Interviewer: The target is a DUF4170 domain-containing protein from Alphaproteobacteria.

Target sequence: MSARYWVVGGIYTDTSFTKVADGVKETRLGPFDDYDQAKAVWRAKAMETVDDAHARFSIEKESHDEFWVIGGVYTDTNFHKLANGGEEIRTGPFKSYEAAQNEWKSRSMAAIDDAYARFRIEKL

Starting nanobody, numbered sequentially along the chain: QVQLVESGGGLVQAGGSLRLSCAASGFTGSIEIAYWYRQAPGKEREWVAAILVLFDMAEYADSVKGRFTISRDNAKNTVYLQMNSLKPEDTAVYYCYVTSSKGYWGQGTQVTVSA

Co-folded model of the target and the binder:
């Protein structure tokens, strides 16, 4: 997957740039496959709001990481061969490690009383 | 070589308490889940408790819920089972089991609860 970029920002309540003005959503322009394209859009938005100290825009790079939760119930404690003879269960992709960890937790808890059940997180 | 050594078993009167320990040595990976199982004579080994290490999240078999507590210390290579309000039906050999890329069983410690 190629990298993607967004131009993100707006008019904020103060110069901490954490809370957008009341009744206004954060502006998100994109995606752009090319950083220079995102930069040009960012520059345009910055110039439109140059006289507003509460305006801020930035370029946000979108993550390409894919995380998967993989596993099942195995024949023994080496966790190589599935008891049903089939393929490992694969759940995903997840865009963050935290999302994959939550799925790993859910899978692990569902099979918590089975010593031969195991799940792992793989980054692909 | 990974070794798991259980300790803390023994003879106790019904209503009493015991604390089991499981010390792991030779372990080079991270423990993902730690478990306690038990096996009474003539019966199949049954799950008692588990803790998901990353989340510090514990789960228990219905028969022990509210009476037993699984925990780990901050050094992370020792797992405990606090057993309170013990009953004769809790009499069994208790096994520590931990998983990482593989699963490892301890050798067991005897718990006997007298009426």

Designer: Every structure and binding effect here is computed rather than measured.

Interviewer: What happens with p.Leu52Tyr and p.Ser100Trp in the nanobody?

Designer: Leu52 in CDR2 rests against the target's helical Trp104, Lys105 and Met109, while the backbone of Ser100 in CDR3 hydrogen-bonds to the target's Arg118. The pair is predicted to impair binding severely. No reliable pose emerges, perhaps because one or both rings are too bulky.

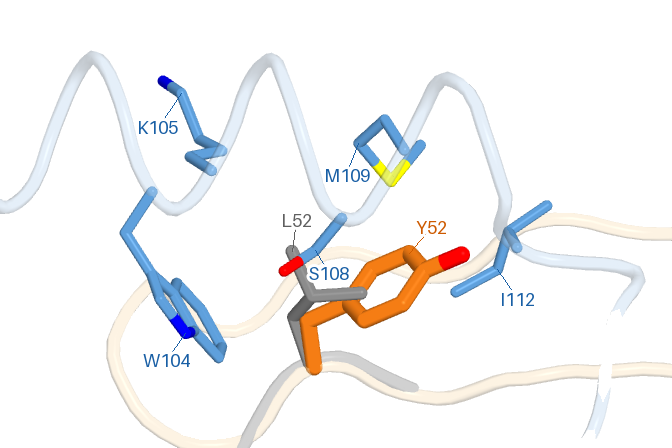
Substitution p.Leu52Tyr overlaid on the earlier pose, with the old side chain gray, the new one orange and target residues, including Trp104, Lys105 and Met109, blue. Dashes in these pictures mark polar contacts in a single prediction; the text goes by what most predictions agree on, which may be fewer bonds.

Interviewer: What about p.Phe55Gly with p.Gly103Ser?

Designer: Phe55 in CDR2 covers the target's Gln101, Trp104 and Lys105, and Gly103 in CDR3 hydrogen-bonds through its backbone to the target's Thr77. The modelled interface deteriorates sharply, leaving the placement uncertain. Losing the ring removes nonpolar surface, and serine may restrict a backbone shape that glycine allows.

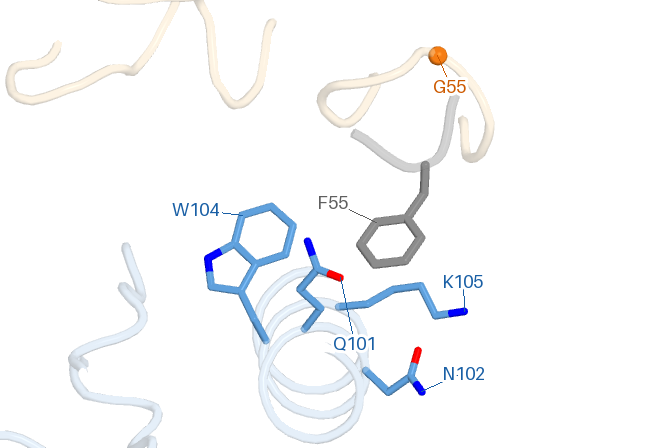
Substitution p.Phe55Gly on the earlier pose, beside target Gln101, Trp104 and Lys105.

Interviewer: And p.Phe55Leu with p.Ser101Arg?

Designer: Besides Phe55 on the helix, this changes CDR3's Ser101, which only grazes the target's Asn78, Phe79 and Arg118. The design scores far below the start and has no dependable pose. Leucine may not replace a flat ring, or the new arginine may repel Arg118.

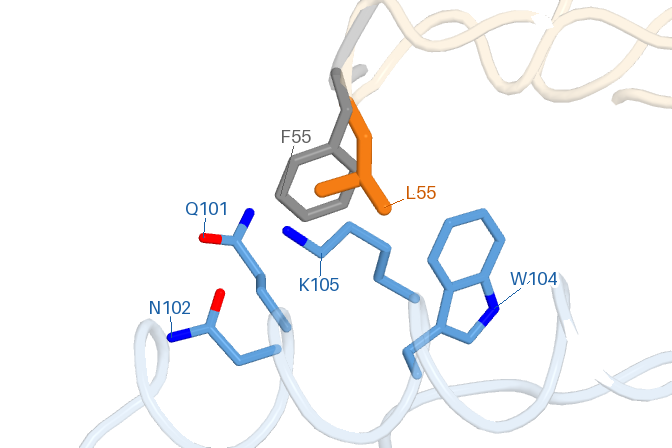
Substitution p.Phe55Leu on the earlier pose, near target Gln101, Trp104 and Lys105.

Interviewer: How does p.Leu52Gly fare with p.Leu54Trp?

Designer: Both CDR2 leucines meet the target's helix, Leu52 around Trp104 and Leu54 at Gln101. The combination is computed to be highly unfavorable. Its orientation is unresolved, but glycine could leave a hollow that added bulk two positions away cannot fill.

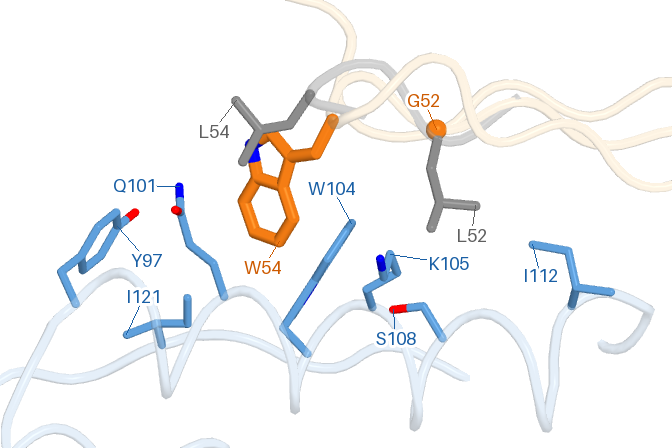
Substitutions p.Leu52Gly and p.Leu54Trp on the earlier pose, with target Gln101, Trp104 and Lys105.

Interviewer: What do p.Leu52Met and p.Phe55Tyr do?

Designer: The original residues share the target's Trp104 and Lys105. Replacing them is predicted to be strongly deleterious, and no trustworthy complex forms. Methionine is more flexible than leucine and tyrosine adds a hydroxyl, so this patch may depend on exact shape as well as hydrophobicity.

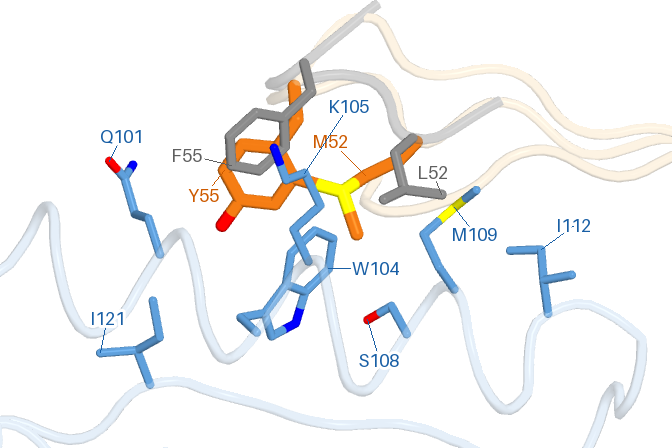
Substitutions p.Phe55Tyr and p.Leu52Met on the earlier pose, against target Gln101, Trp104, Lys105 and Met109.

Interviewer: In CDR3, what about p.Thr99Asp and p.Lys102Gly?

Designer: Thr99 leans on the target's Phe79, and Lys102 brushes its loop from Thr77 to Phe79. This design falls far below the start in the predictions, with no settled pose. A carboxylate against a nonpolar ring may be costly, and glycine could loosen CDR3.

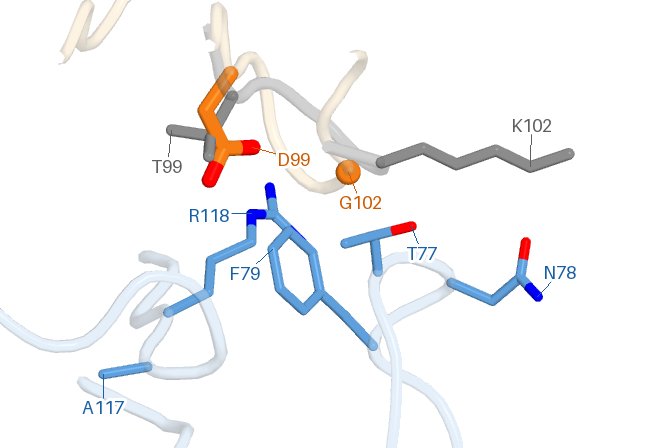
Substitutions p.Thr99Asp and p.Lys102Gly on the earlier pose, by target Thr77, Asn78 and Phe79.

Interviewer: And p.Tyr35Pro together with p.Gly103Phe?

Designer: Tyr35 in CDR1 contacts the target's Ile112, and Gly103 bonds to its Thr77. Here the modelled interface deteriorates badly, and the nanobody cannot be placed with confidence. Proline may disturb the strand that carries it, while phenylalanine may obstruct the close approach of the two backbones.

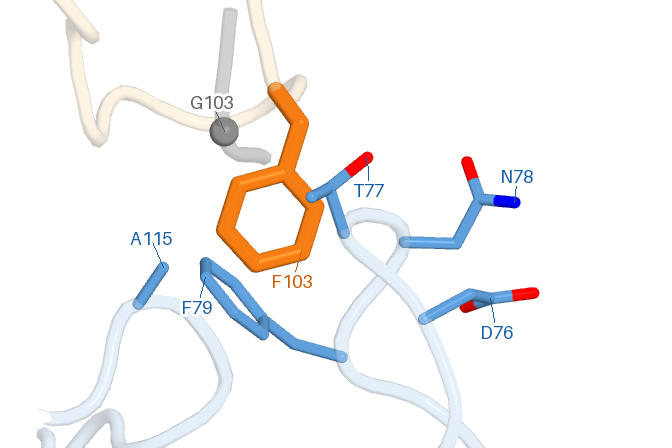
Substitution p.Gly103Phe on the earlier pose, near target Thr77, Asn78 and Phe79.

Interviewer: What comes of p.Glu32Phe with p.Ser101Pro?

Designer: Glu32 in CDR1 forms a salt bridge with the target's Arg118, which Ser101 touches lightly. These substitutions are predicted to impair binding greatly. No convincing pose remains; phenylalanine cannot supply the opposite charge, and proline may bend CDR3 out of position.

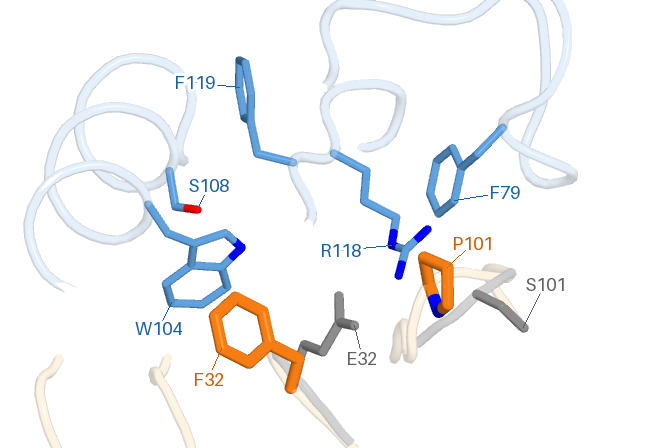
Substitutions p.Glu32Phe and p.Ser101Pro on the earlier pose, with target Phe79, Trp104 and Arg118.

Interviewer: How about p.Gly29Ser and p.Met57Val?

Designer: Gly29 in CDR1 has no lasting target contact, and Met57 in CDR2 lies against the target's Lys105 and Met109. The pair is predicted to improve binding, so this becomes the working design. Ser29 still makes no steady contact and Val57 only skims the same two residues, so the contacts do not explain the gain. Either substitution might steady its loop.

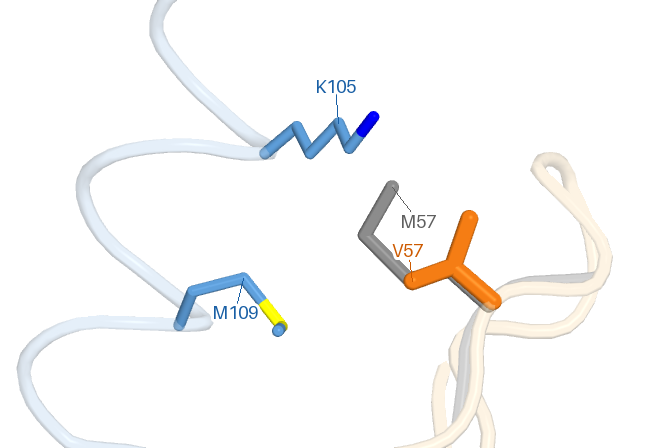
Substitution p.Met57Val beside target Lys105 and Met109.

Interviewer: On that background, what do p.Leu52Gly and p.Tyr97Leu do?

Designer: Leu52 sits on the helix, while CDR3's Tyr97 contacts the target's Thr77 and Ala115 and hydrogen-bonds to the Ala115 backbone. The result scores far below the working design, without a credible pose. Trimming both side chains probably weakens two separate parts of the interface.

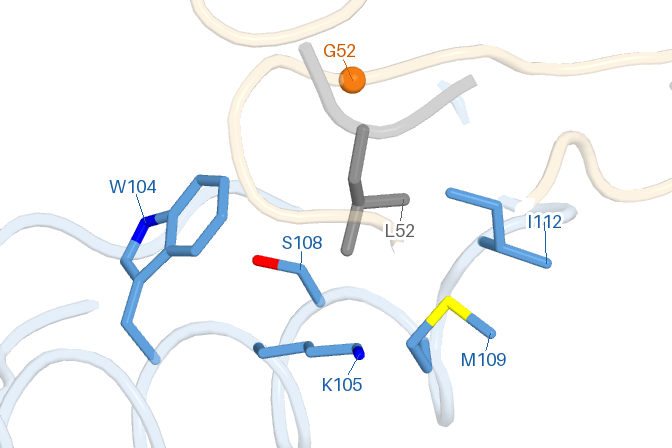
Substitution p.Leu52Gly by target Trp104, Lys105 and Met109.

Interviewer: What about p.Ser100Tyr with p.Gly103Gln?

Designer: Both original residues bond through their backbones, Ser100 to the target's Arg118 and Gly103 to its Thr77. The change is computed to be very unfavorable, and the docking is uncertain. Backbone bonds need a precise loop shape, which larger side chains could upset.

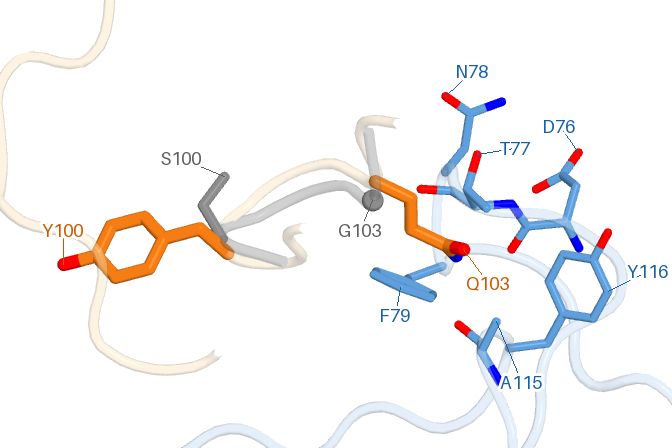
Substitutions p.Ser100Tyr and p.Gly103Gln on the earlier pose, near target Thr77, Phe79 and Ala115.

Interviewer: And p.Leu52Ile with p.Phe55Tyr?

Designer: Between them, Leu52 and Phe55 cover the target's Gln101, Trp104, Lys105 and Met109. The substitutions are predicted to be deleterious, though less so than the earlier losses. Ile52 keeps Trp104 and Met109 but loses Lys105. Tyr55 keeps Trp104 and Lys105 and hydrogen-bonds to the Gln101 backbone. That bond may not repay a poorer fit or the cost of stripping water from a hydroxyl.

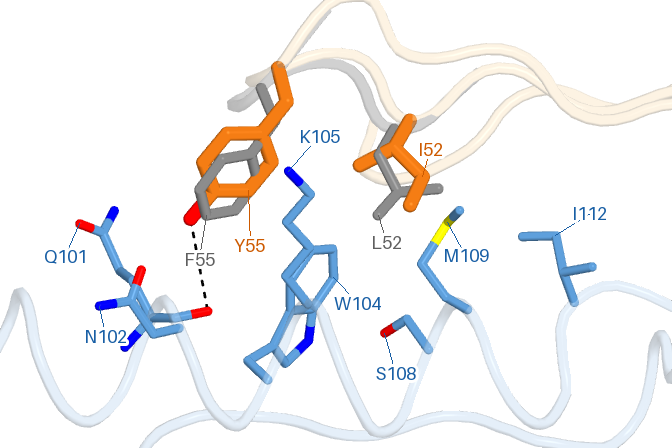
Substitutions p.Phe55Tyr and p.Leu52Ile against target Gln101, Trp104, Lys105 and Met109.

Interviewer: How do p.Tyr35Phe and p.Thr99Val fare?

Designer: Tyr35 meets the target's Ile112, and Thr99 its Phe79. The modelled interface deteriorates. Yet Phe35 retains Ile112, and Val99 retains Phe79 while also reaching Arg118, so the contacts offer no clear explanation. Each substitution removes a hydroxyl, which could matter for solvation or the nanobody's own structure.

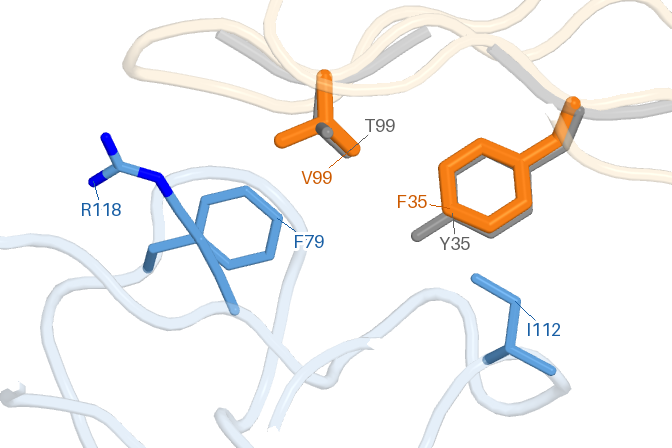
Substitutions p.Thr99Val and p.Tyr35Phe with target Phe79, Ile112 and Arg118.

Interviewer: What happens with p.Glu32Tyr and p.Gly103Lys?

Designer: Glu32 pairs with the target's Arg118, and Gly103 with its Thr77. This combination is predicted to impair binding heavily and yields no reliable arrangement. Tyrosine cannot form the salt bridge, and lysine's long side chain may distort CDR3 where it meets the target's loop.

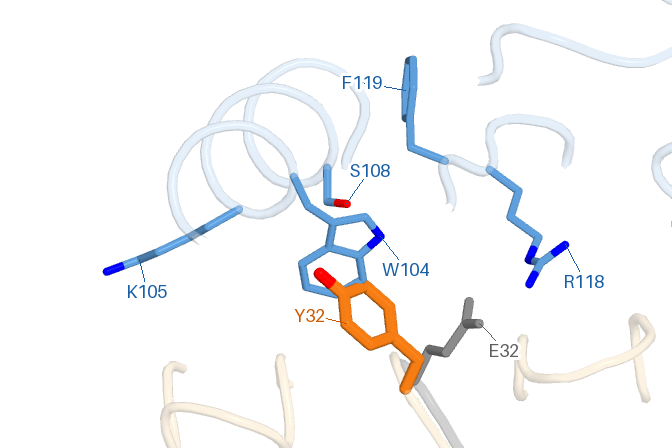
Substitution p.Glu32Tyr on the earlier pose, near target Trp104 and Arg118.

Interviewer: And p.Val57Leu with p.Ser101Glu?

Designer: Val57 just reaches the target's Lys105 and Met109, and Ser101 is similarly marginal at its Asn78, Phe79 and Arg118. This scores above the working design and replaces it. Leu57 now nestles against Lys105 and Met109, plausibly because it is longer than valine. Methionine touched both too, so reach cannot be everything. Glu101 remains peripheral, though its charge may complement Arg118. Neither substitution can be credited alone.

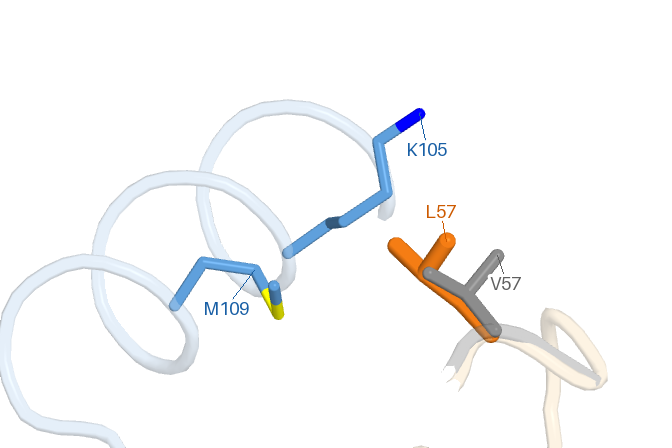
Substitution p.Val57Leu beside target Lys105 and Met109.

Interviewer: From there, what about p.Phe55Asp and p.Leu57Ile?

Designer: Phe55 spans the target's Gln101, Trp104 and Lys105, and Leu57 continues along Lys105 and Met109. The pair is computed to be markedly unfavorable, with no well-defined pose. Aspartate might attract Lys105, but it gives up the ring against Trp104, probably the greater cost. Isoleucine's own effect is unclear.

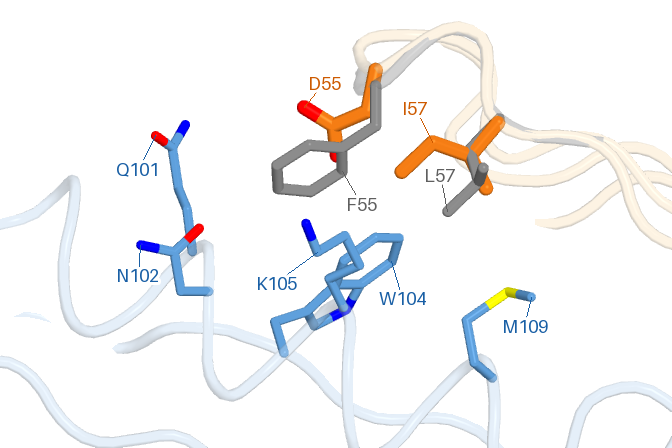
Substitutions p.Phe55Asp and p.Leu57Ile on the earlier pose, with target Gln101, Trp104, Lys105 and Met109.

Interviewer: What do p.Ile33Arg and p.Lys102Gly do?

Designer: Ile33 in CDR1 touches the target's Trp104 and Ile112, while Lys102 skims the loop around its Asn78. The design is predicted to be strongly deleterious. Arg33 exchanges those nonpolar contacts for a hydrogen bond to the target's Ala117 backbone, and Gly102 only grazes Thr77 and Phe79. The nanobody's Tyr35 gains a bond to the Ile112 backbone, and its Leu52 reaches the target's Ser108. These additions apparently cannot offset placing a charge in a hydrophobic patch, though the glycine may contribute.

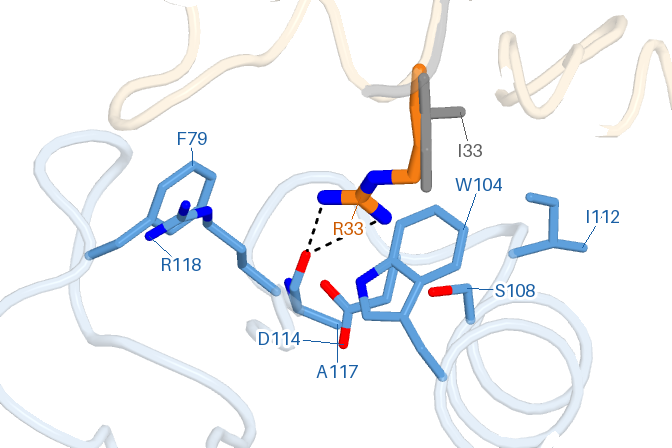
Substitution p.Ile33Arg among target Trp104, Ile112 and Ala117.

Interviewer: How about p.Leu52Met with p.Glu59Trp?

Designer: Leu52 contacts the target's Trp104, Lys105 and Met109, and Glu59 in CDR2 now touches just Met109. It scores well below the working design, a large drop. Met52 keeps Lys105 and Met109 and gains Ser108, but loses Trp104. Trp59 contacts Met109, while the nanobody's Leu57 loses that contact. Methionine may fit the helix less well, and tryptophan may crowd its neighbor aside.

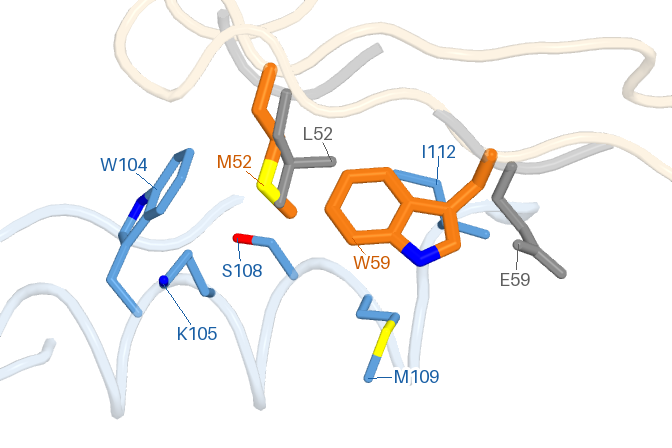
Substitutions p.Leu52Met and p.Glu59Trp near target Trp104, Lys105, Ser108 and Met109.

Interviewer: And p.Leu52Gln with p.Gly103Asn?

Designer: Leu52 occupies the helix's nonpolar face, and Gly103 shares a backbone-to-backbone hydrogen bond with the target's Thr77. The modelled interface deteriorates drastically, leaving no dependable pose. Glutamine brings a polar amide to a greasy surface, and asparagine may lack room even though it can mimic some glycine conformations.

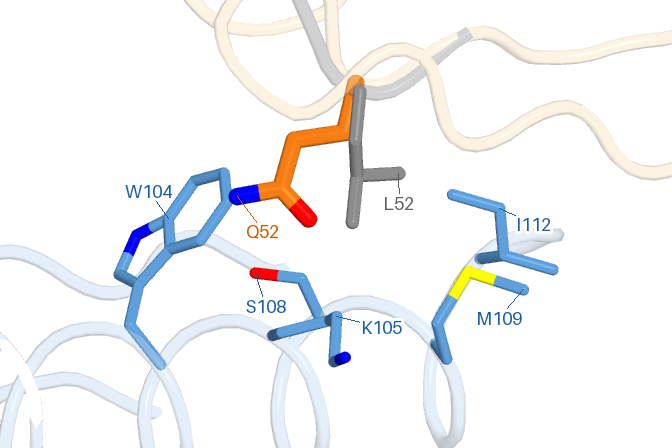
Substitution p.Leu52Gln on the earlier pose, by target Trp104, Lys105 and Met109.

Interviewer: Which design comes out best overall?

Designer: The one carrying p.Gly29Ser, p.Met57Leu and p.Ser101Glu relative to the start. It is predicted to improve binding, with moderate confidence in the modelled interface.

Final sequence: QVQLVESGGGLVQAGGSLRLSCAASGFTSSIEIAYWYRQAPGKEREWVAAILVLFDLAEYADSVKGRFTISRDNAKNTVYLQMNSLKPEDTAVYYCYVTSEKGYWGQGTQVTVSA

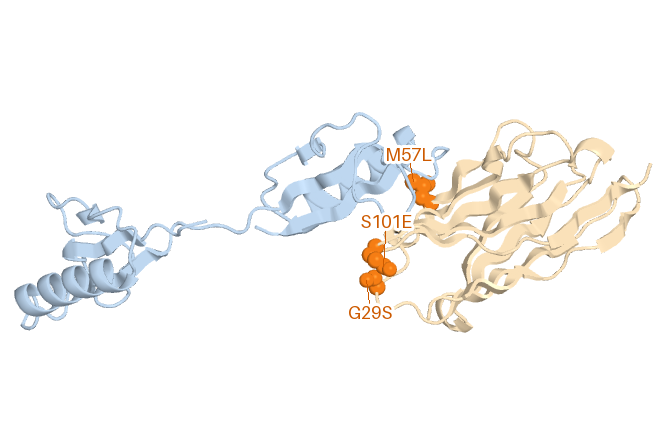
The whole final complex, with the target pale blue, the nanobody pale orange and side chains differing from the start as orange spheres.

Interviewer: So what does this target want from a binder?

Designer: The predictions favor closely fitted nonpolar side chains against the target's Trp104, Lys105, Met109 and Ile112. The nanobody supplies Ile33, Leu52, Phe55 and Leu57, with Tyr35, Trp47 and Ala50 around Ile112. At the target's Ala115, they favor keeping the nanobody's Tyr37 and Tyr97, whose side chains both make contact and hydrogen-bond to its backbone, with Trp105 alongside. The target's Arg118 is met by the acidic Glu32 and the backbone of a small Ser100, its Phe79 by Thr99, and its Thr77 by the backbone of Gly103.

Substitutions always come in pairs here, so individual blame is tentative. Still, every design that replaces the nanobody's Leu52, Phe55 or Gly103 scores lower, even with similar residues. The predictions disfavor charge in the hydrophobic patch, bulk where CDR3 bonds through its backbone, and loss of the salt bridge. The predicted gains come from the nanobody's margins, at positions 29, 57 and 101, with the central contacts left intact.